Nanobody mutations at the interface with a phage protein

The target is a phage protein: MTDDICLHKSNLNSIFKVLSEIVTTGKRYRIKITEWRDLRTIPMNKTWRMWMETTGEWLRARGVVIDIKNGVGEIVLSKPITNEETHEYFVGHWLGRNENGEREETSKMDKARMLYMMEKHEQWCIEKGIPIIIPRNSEYMSLKRKQEE

The starting nanobody, numbered sequentially along the chain, is: QVQLVESGGGLVQTGGSLRLSCAASGRTFSRYSMGWFRQAPGKEREFVSSIEKDGTIKFYANSVKGRFTISRDNAKNTVYLQMNSLKAEDTAVYYCAAAREGVPLARLESEFAYWGQGTQVTVSS

Modelled complex:
């Protein structure tokens, strides 16, 4: 991202000059400082979340709904599927559920299992015409290339 | 194998309602996503609706959304299609189908492995 400034000892004076000029405008500004991260690699879990947003939107546009049931199993609401429910469904679908019906947590998943799940979902999206995006600077793309070598 | 038998078809006036049932016989009905297709005379068979194994996620063709409701009762090995506000263009043979295992959100004809013989629905003005 070219809009961020990487604060470093070597550019401190330059940043001070920019801030000094800005304060002379008479406007108040908000500055947010976060730890700098290399933007070359997007983690697989973040790519997966992007895919769940795209997939969820696609499903809602095509009339996919989910029923909410009460404690005795009666349907009390039928609503469009959310991105979180889409995530829950596809993690459980691709990787299975335990005996309690619980799916595996993606934030704690080993990389081989996550890659398998993401490859399955990518293939399904291709078959359905769902326009997921694979960032060129993503961990997913890097690991796929290694498998192909 | 799964055998599927549809019932509940018939003649109904425009604006009326019908409820189709599909009784499944087989060992693992609860393992299958289920769907309804229909075929009007001279037309290709088209997707109507599907329901996932646990009954919570449903898929509807745009032409029936808001008018048709799919449901299932795994204890009775039965899937239902409640058809309301029927129109002449809903006239068709309605087929119940069970999806191939491992296919998420099935809606394409090729994604379904087992088919019923169909039940006629006729909507007259």
């Amino acid at each position: 991202m070219t809009d961020d400034i990487c604060l470093h000892k070597s550019n401190l004076n330059s940043i001070f000059k920019v801030l000094s000029e800005i304060v002379t405008t008479g406007k108040r500004y908000r500055i947010k400082i976060t730890e700098w991260r290399d933007l070359r690699t997007i983690p697989m879990n973040k790519t997966w979340r992007m895919w769940m947003e795209t997939t969820g939107e696609w499903l809602r546009a095509r009339g996919v709904v989910i029923d909410i049931k009460n404690g005795v199993g009666e349907i009390v609401l039928s609503k469009p599927i959310t991105n979180e429910e889409t995530h829950e469904y596809f993690v459980g679908h691709w990787l299975g559920r335990n005996e309690n019906g619980e799916r595996e947590e993606t934030s704690k998943m080993d990389k081989a299992r996550m890659l398998y799940m993401m490859e399955k979902h990518e293939q399904w999206c291709i078959e359905k015409g769902i326009p997921i995006i694979i960032p060129r600077n993503s961990e997913y793309m890097s690991l796929k290339r290694k498998q192909e070598e | 194998q799964v055998q599927l038998v549809e019932s509940g078809g018939g003649l109904v006036q425009t604006g009326g309602s019908l409820r189709l049932s599909c009784a499944a016989s087989g060992r693992t009905f609860s393992r299958y996503s289920m769907g309804w297709f229909r075929q009007a005379p001279g037309k290709e068979r088209e997707f109507v609706s599907s329901i996932e194994k646990d009954g919570t996620i449903k898929f509807y063709a745009n032409s029936v959304k808001g008018r048709f409701t799919i449901s299932r009762d795994n204890a009775k090995n039965t899937v239902y299609l409640q058809m309301n506000s029927l129109k002449a263009e809903d006239t068709a043979v309605y087929y119940c189908a069970a999806a191939r295992e491992g296919v998420p959100l099935a809606r394409l004809e090729s994604e379904f492995a087992y088919w019923g013989q169909g039940t006629q629905v006729t909507v007259s003005s």

All structures and changes in binding described here come from computation, and none has been measured.

Following I57W, the binder is predicted to bind the target less tightly. Ile57, in CDR2, packs against the target's Ile66 and Tyr89. The tryptophan version yields no reliable pose, so contacts cannot explain the loss. The starting sequence remains the working design.

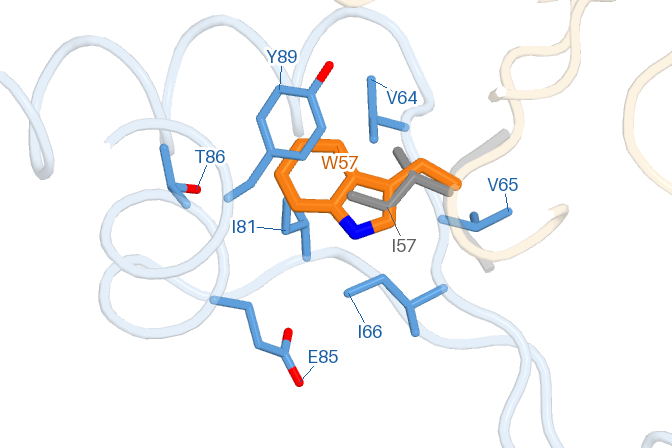
I57W near target Ile66 and Tyr89, with the old side chain gray, the new one orange and target residues blue. The close-ups each come from a single predicted structure, whose polar contacts are dashed; the discussion ignores those that don't recur across predictions.

With K58R, the predicted affinity stays about where it was. Both CDR2 residues form a salt bridge with target Asp67 and a backbone hydrogen bond with target Val65. Arginine gives up packing on Val65 and adds a hydrogen bond to target Ser78, apparently an even trade. Lys58 stays.

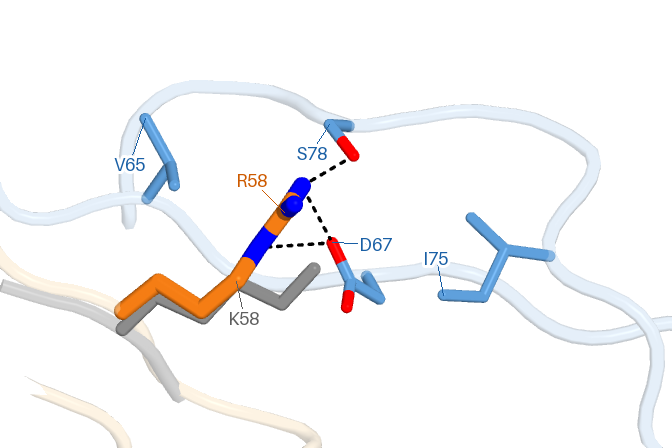
K58R with target Val65, Asp67 and Ser78.

Taken on its own, L108E appears to favor binding in the prediction. Old and new side chains at this CDR3 position only graze target Lys128, and binder Leu105 stops packing on target Trp124. A negative charge near the lysine may help, but no salt bridge appears, so the contacts leave the gain unexplained. This candidate becomes the working design.

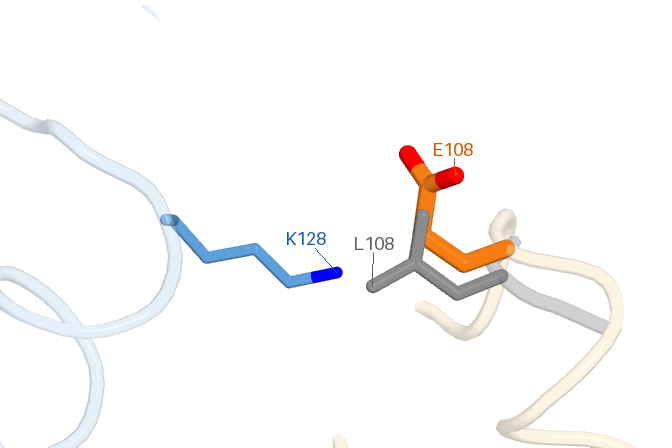
L108E beside target Lys128.

With R107K, the binder is expected to hold the target less firmly. Arg107 in CDR3 brushes target Arg62, whereas lysine makes no lasting contact. Binder Leu105 regains its packing on target Trp124, yet the candidate still falls behind. The charge is unchanged, so arginine's reach or its guanidinium group may matter. Arg107 is kept.

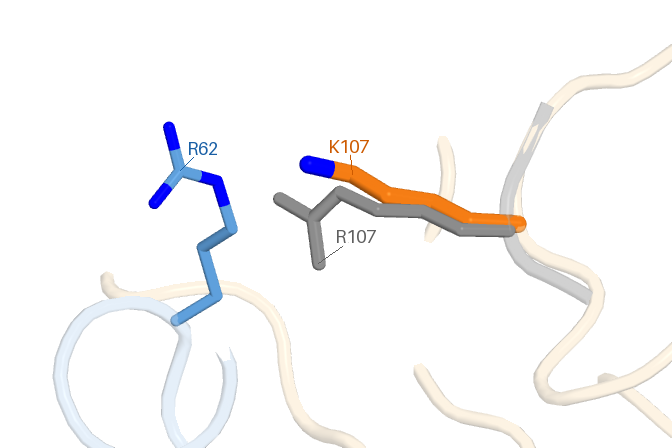
R107K beside target Arg62.

For the binder carrying P104Y, the modelled association is strongly disfavored relative to the working design. Pro104 in CDR3 nestles among the target's Tyr89, Phe90, His93, Trp94 and Trp124. Tyrosine keeps only His93 from that group and adds a backbone hydrogen bond with target Lys128. Binder Leu105 picks up contacts with Trp124 and Lys128, but in CDR2, Glu52 loses target Tyr89 and Thr56 loses its backbone bond to target Asp67. The compact, rigid proline probably fits this aromatic cluster in a way tyrosine cannot, and it stays.

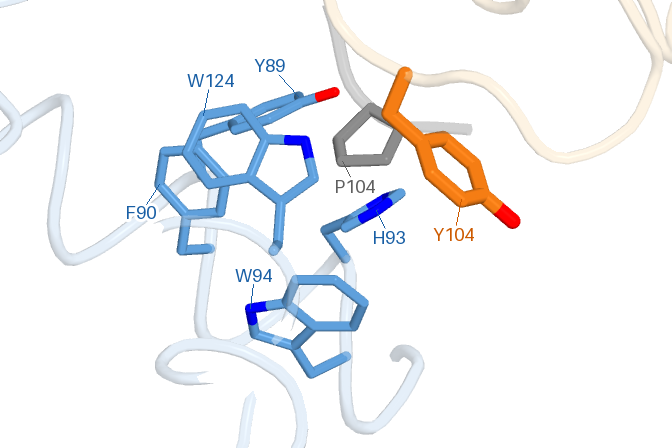
P104Y among target Tyr89, Phe90, His93, Trp94 and Trp124.

Following I57V+K58R+L105Y, the binder is predicted to bind far less tightly, and no dependable pose emerges. In the working design, Ile57 and Lys58 make their CDR2 contacts, while Leu105 in CDR3 rests on target Leu59, Tyr89 and Phe90. K58R alone was neutral, which casts suspicion on the smaller valine or the bulkier tyrosine, but their effects cannot be separated. None is adopted.

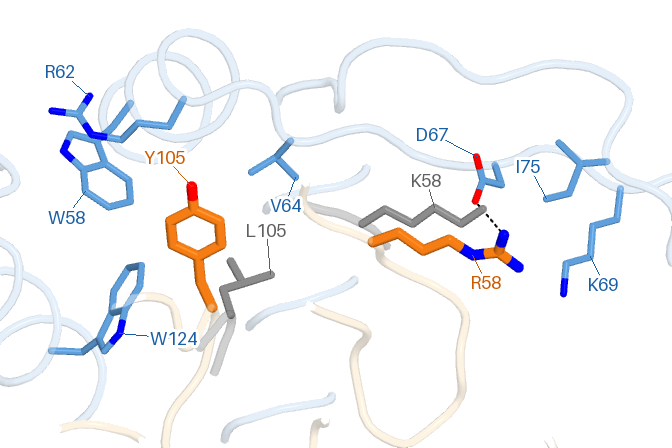
L105Y and K58R with target residues including Trp58, Val64, Asp67 and Trp124.

With I57W+V103T+L105V, the computed affinity rises. Trp57 keeps isoleucine's packing on target Ile66 and Tyr89 and extends it to the helix residues Glu85 and Glu88. Val105 retains leucine's hydrophobic partners, adds target Val64 and makes a backbone hydrogen bond with Tyr89. Thr103 in CDR3, like the valine before it, only skims target His93.

The pose also shifts. Binder Asp54 gains a salt bridge and Thr56 a hydrogen bond with target Arg97, while binder Phe59 reaches Ile66. In exchange, Thr56 and Lys58 lose their backbone bonds to the target strand, and Lys58 loses its salt bridge to Asp67. Since I57W alone scored as a loss, tryptophan's value seems to depend on its companions, and no single mutation can take the credit. All three enter the working design.

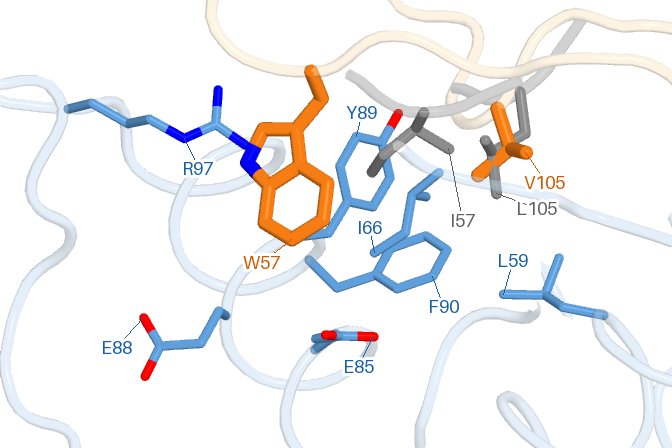
L105V and I57W with target Leu59, Ile66, Glu85, Glu88, Tyr89, Phe90 and Arg97.

Taken on its own, K58L appears to be binding-neutral in the model. In the shifted pose, Lys58 makes only glancing contact with target Val65, Ile66, Asp67 and Ile75, so there is probably little to lose. Leucine packs against target Lys69 without a clear benefit, and the working design keeps lysine.

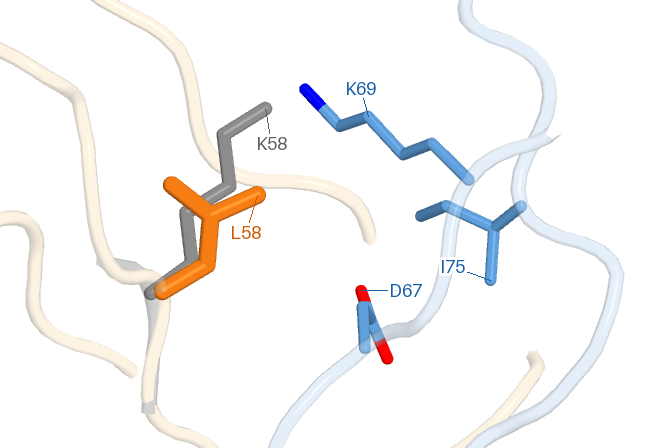
K58L near target Asp67, Lys69 and Ile75.

With D54A+T103E+E108F, the binder is expected to hold the target much less firmly. Ala54 cannot make aspartate's salt bridge to target Arg97, and Phe108 has no stable partner. Glu103 does find a hydrogen bond to target Trp124 and a salt bridge to Lys128, but the pose moves. Binder Thr56 loses its bond to Arg97, and Trp57 trades target Ile66 and Glu85 for Leu59. Disruption of the CDR2 contacts plausibly outweighs the new ones, though the blame cannot be assigned to one mutation. The candidate is dropped.

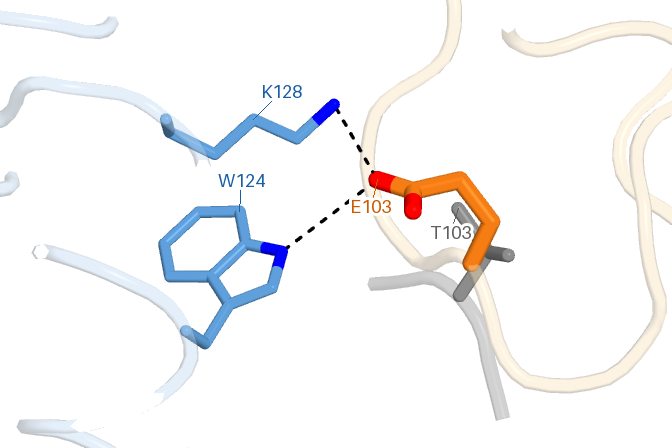
T103E with target Trp124 and Lys128.

For the binder carrying R107Y, the predicted association is disfavored relative to the working design. Arg107 by now donates a hydrogen bond to the backbone of target Arg62 and packs on Val64. Tyrosine instead lies against target Trp58 and Arg62, and binder Val105 also loses Val64. With lysine falling short earlier, this suggests that neither charge nor bulk alone replaces arginine, which stays.

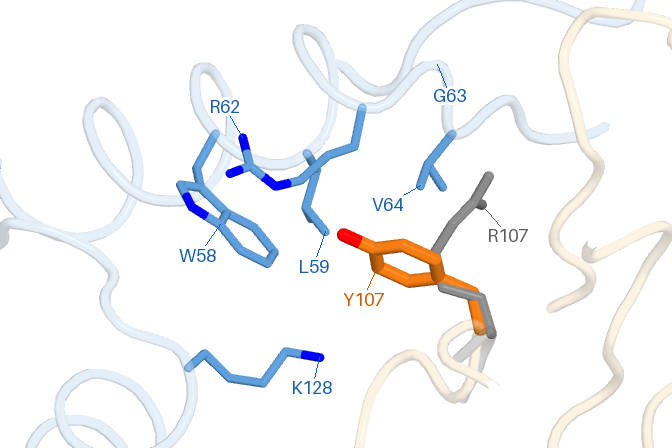
R107Y near target Trp58, Arg62 and Val64.

Following T103N, the binder is predicted to bind much less tightly and has no trustworthy pose. Thr103 hardly touches target His93, so its contacts do not account for a drop this large. Valine and threonine are both beta-branched and may help shape the loop next to Pro104, but that is a guess. Threonine is retained.

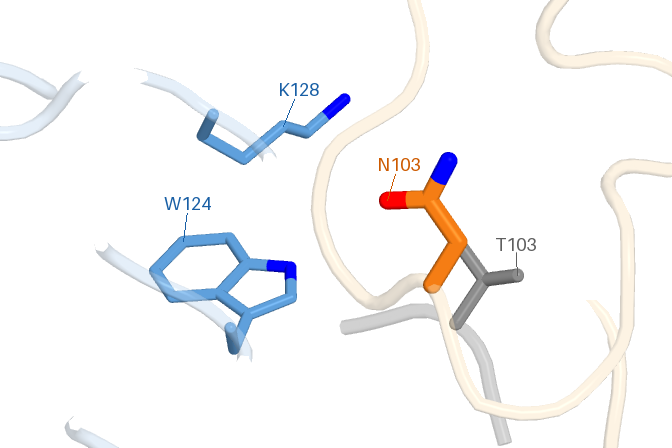
T103N near target Trp124 and Lys128.

With T56G+T103L+R107K, the computed affinity falls sharply, again without a reliable pose. The mutations remove the Thr56 side chain that bonds to and packs on target Arg97, the beta-branching at 103, and the arginine that reaches target Arg62 and Val64. R107K was unfavorable in an earlier background, but any of the three could contribute here. The working design is unchanged.

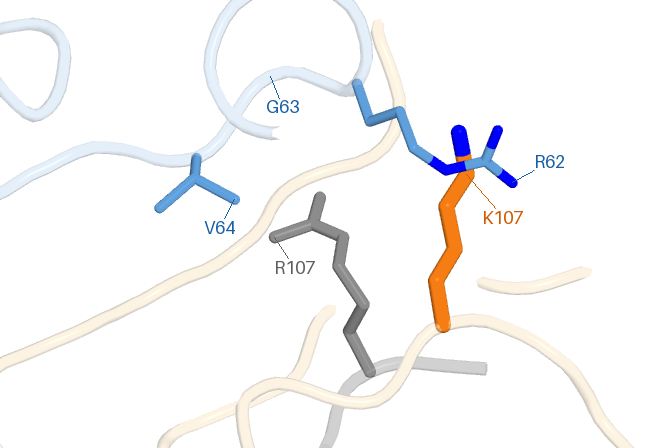
R107K near target Arg62, Gly63 and Val64.

Taken on its own, E111D appears to leave predicted binding about the same. Both acids at this CDR3 position form a salt bridge with target Lys128, whose flexible side chain can presumably accommodate the shorter aspartate. Glu111 stays.

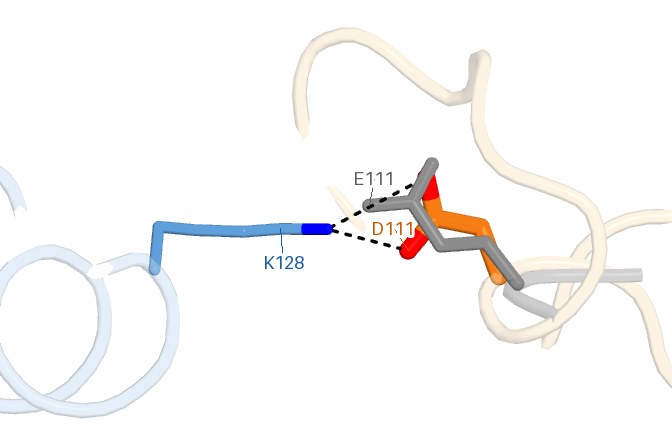
E111D with target Lys128.

With K58R, the current binder is expected to hold the target more firmly. Where lysine only brushes the target strand, arginine packs on Asp67 and restores the salt bridge, despite lying near the like charge of target Lys69. The same mutation was neutral when lysine already made that bridge, so the gain probably comes from recovering it in the shifted pose. Arg58 joins the working design.

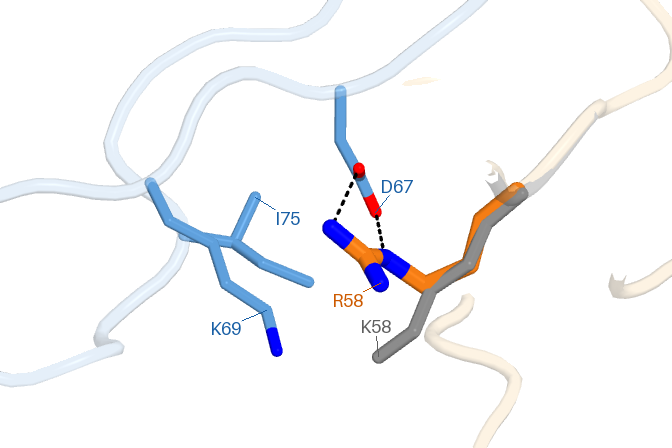
K58R with target Asp67, Lys69 and Ile75.

For the binder carrying R58Y, the modelled association is strongly disfavored relative to the working design. Tyrosine packs on and hydrogen-bonds to target Lys69 but gives up the Asp67 salt bridge, and binder Thr56 loses its hold on target Arg97. Leucine also lacked the bridge and only matched lysine, so the disturbance at Arg97 may add to the cost. Arg58 remains.

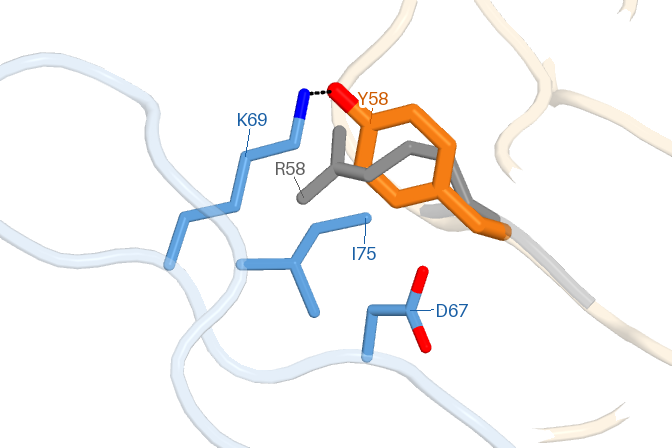
R58Y with target Asp67, Lys69 and Ile75.

The best design carries I57W+K58R+V103T+L105V+L108E. It has a confidently modelled interface and is predicted to bind far better than the start. Its sequence is: QVQLVESGGGLVQTGGSLRLSCAASGRTFSRYSMGWFRQAPGKEREFVSSIEKDGTWRFYANSVKGRFTISRDNAKNTVYLQMNSLKAEDTAVYYCAAAREGTPVAREESEFAYWGQGTQVTVSS

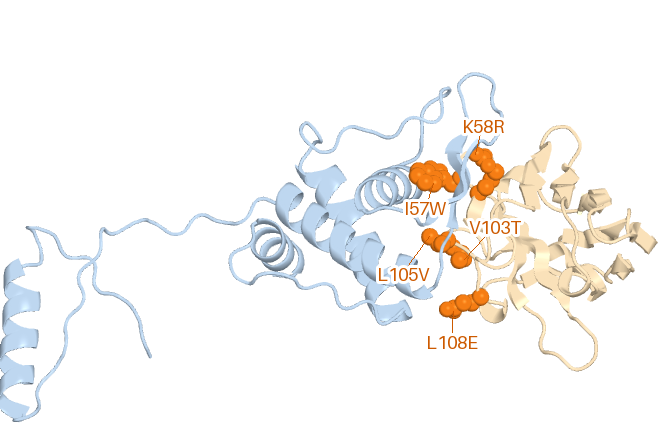
The final complex, with the target pale blue, the binder pale orange and side chains that differ from the start as orange spheres.

The predictions favor a binder that covers the target's aromatic helical surface with compact CDR3 side chains: proline at 104 against Tyr89, Phe90, His93, Trp94 and Trp124, and valine at 105 against Leu59, Val64, Tyr89 and Phe90. In CDR2, tryptophan at 57 spans target Ile66 and the Glu85 to Tyr89 stretch, though it is favored only in the company of Thr103 and Val105. Binder Glu52 and Phe59 also meet target Tyr89.

Around that core, the models favor complementary polar groups: binder Asp54 and Thr56 for target Arg97, arginine at 58 for target Asp67, arginine at 107 for the backbone of target Arg62, and either acid at 111 for target Lys128. Glutamate is preferred to leucine at 108, despite making little contact. The changes to avoid are tyrosine at 58, 104 or 107, lysine at 107, asparagine at 103 and, more tentatively, tyrosine at 105 or anything that pulls CDR2 away from target Arg97.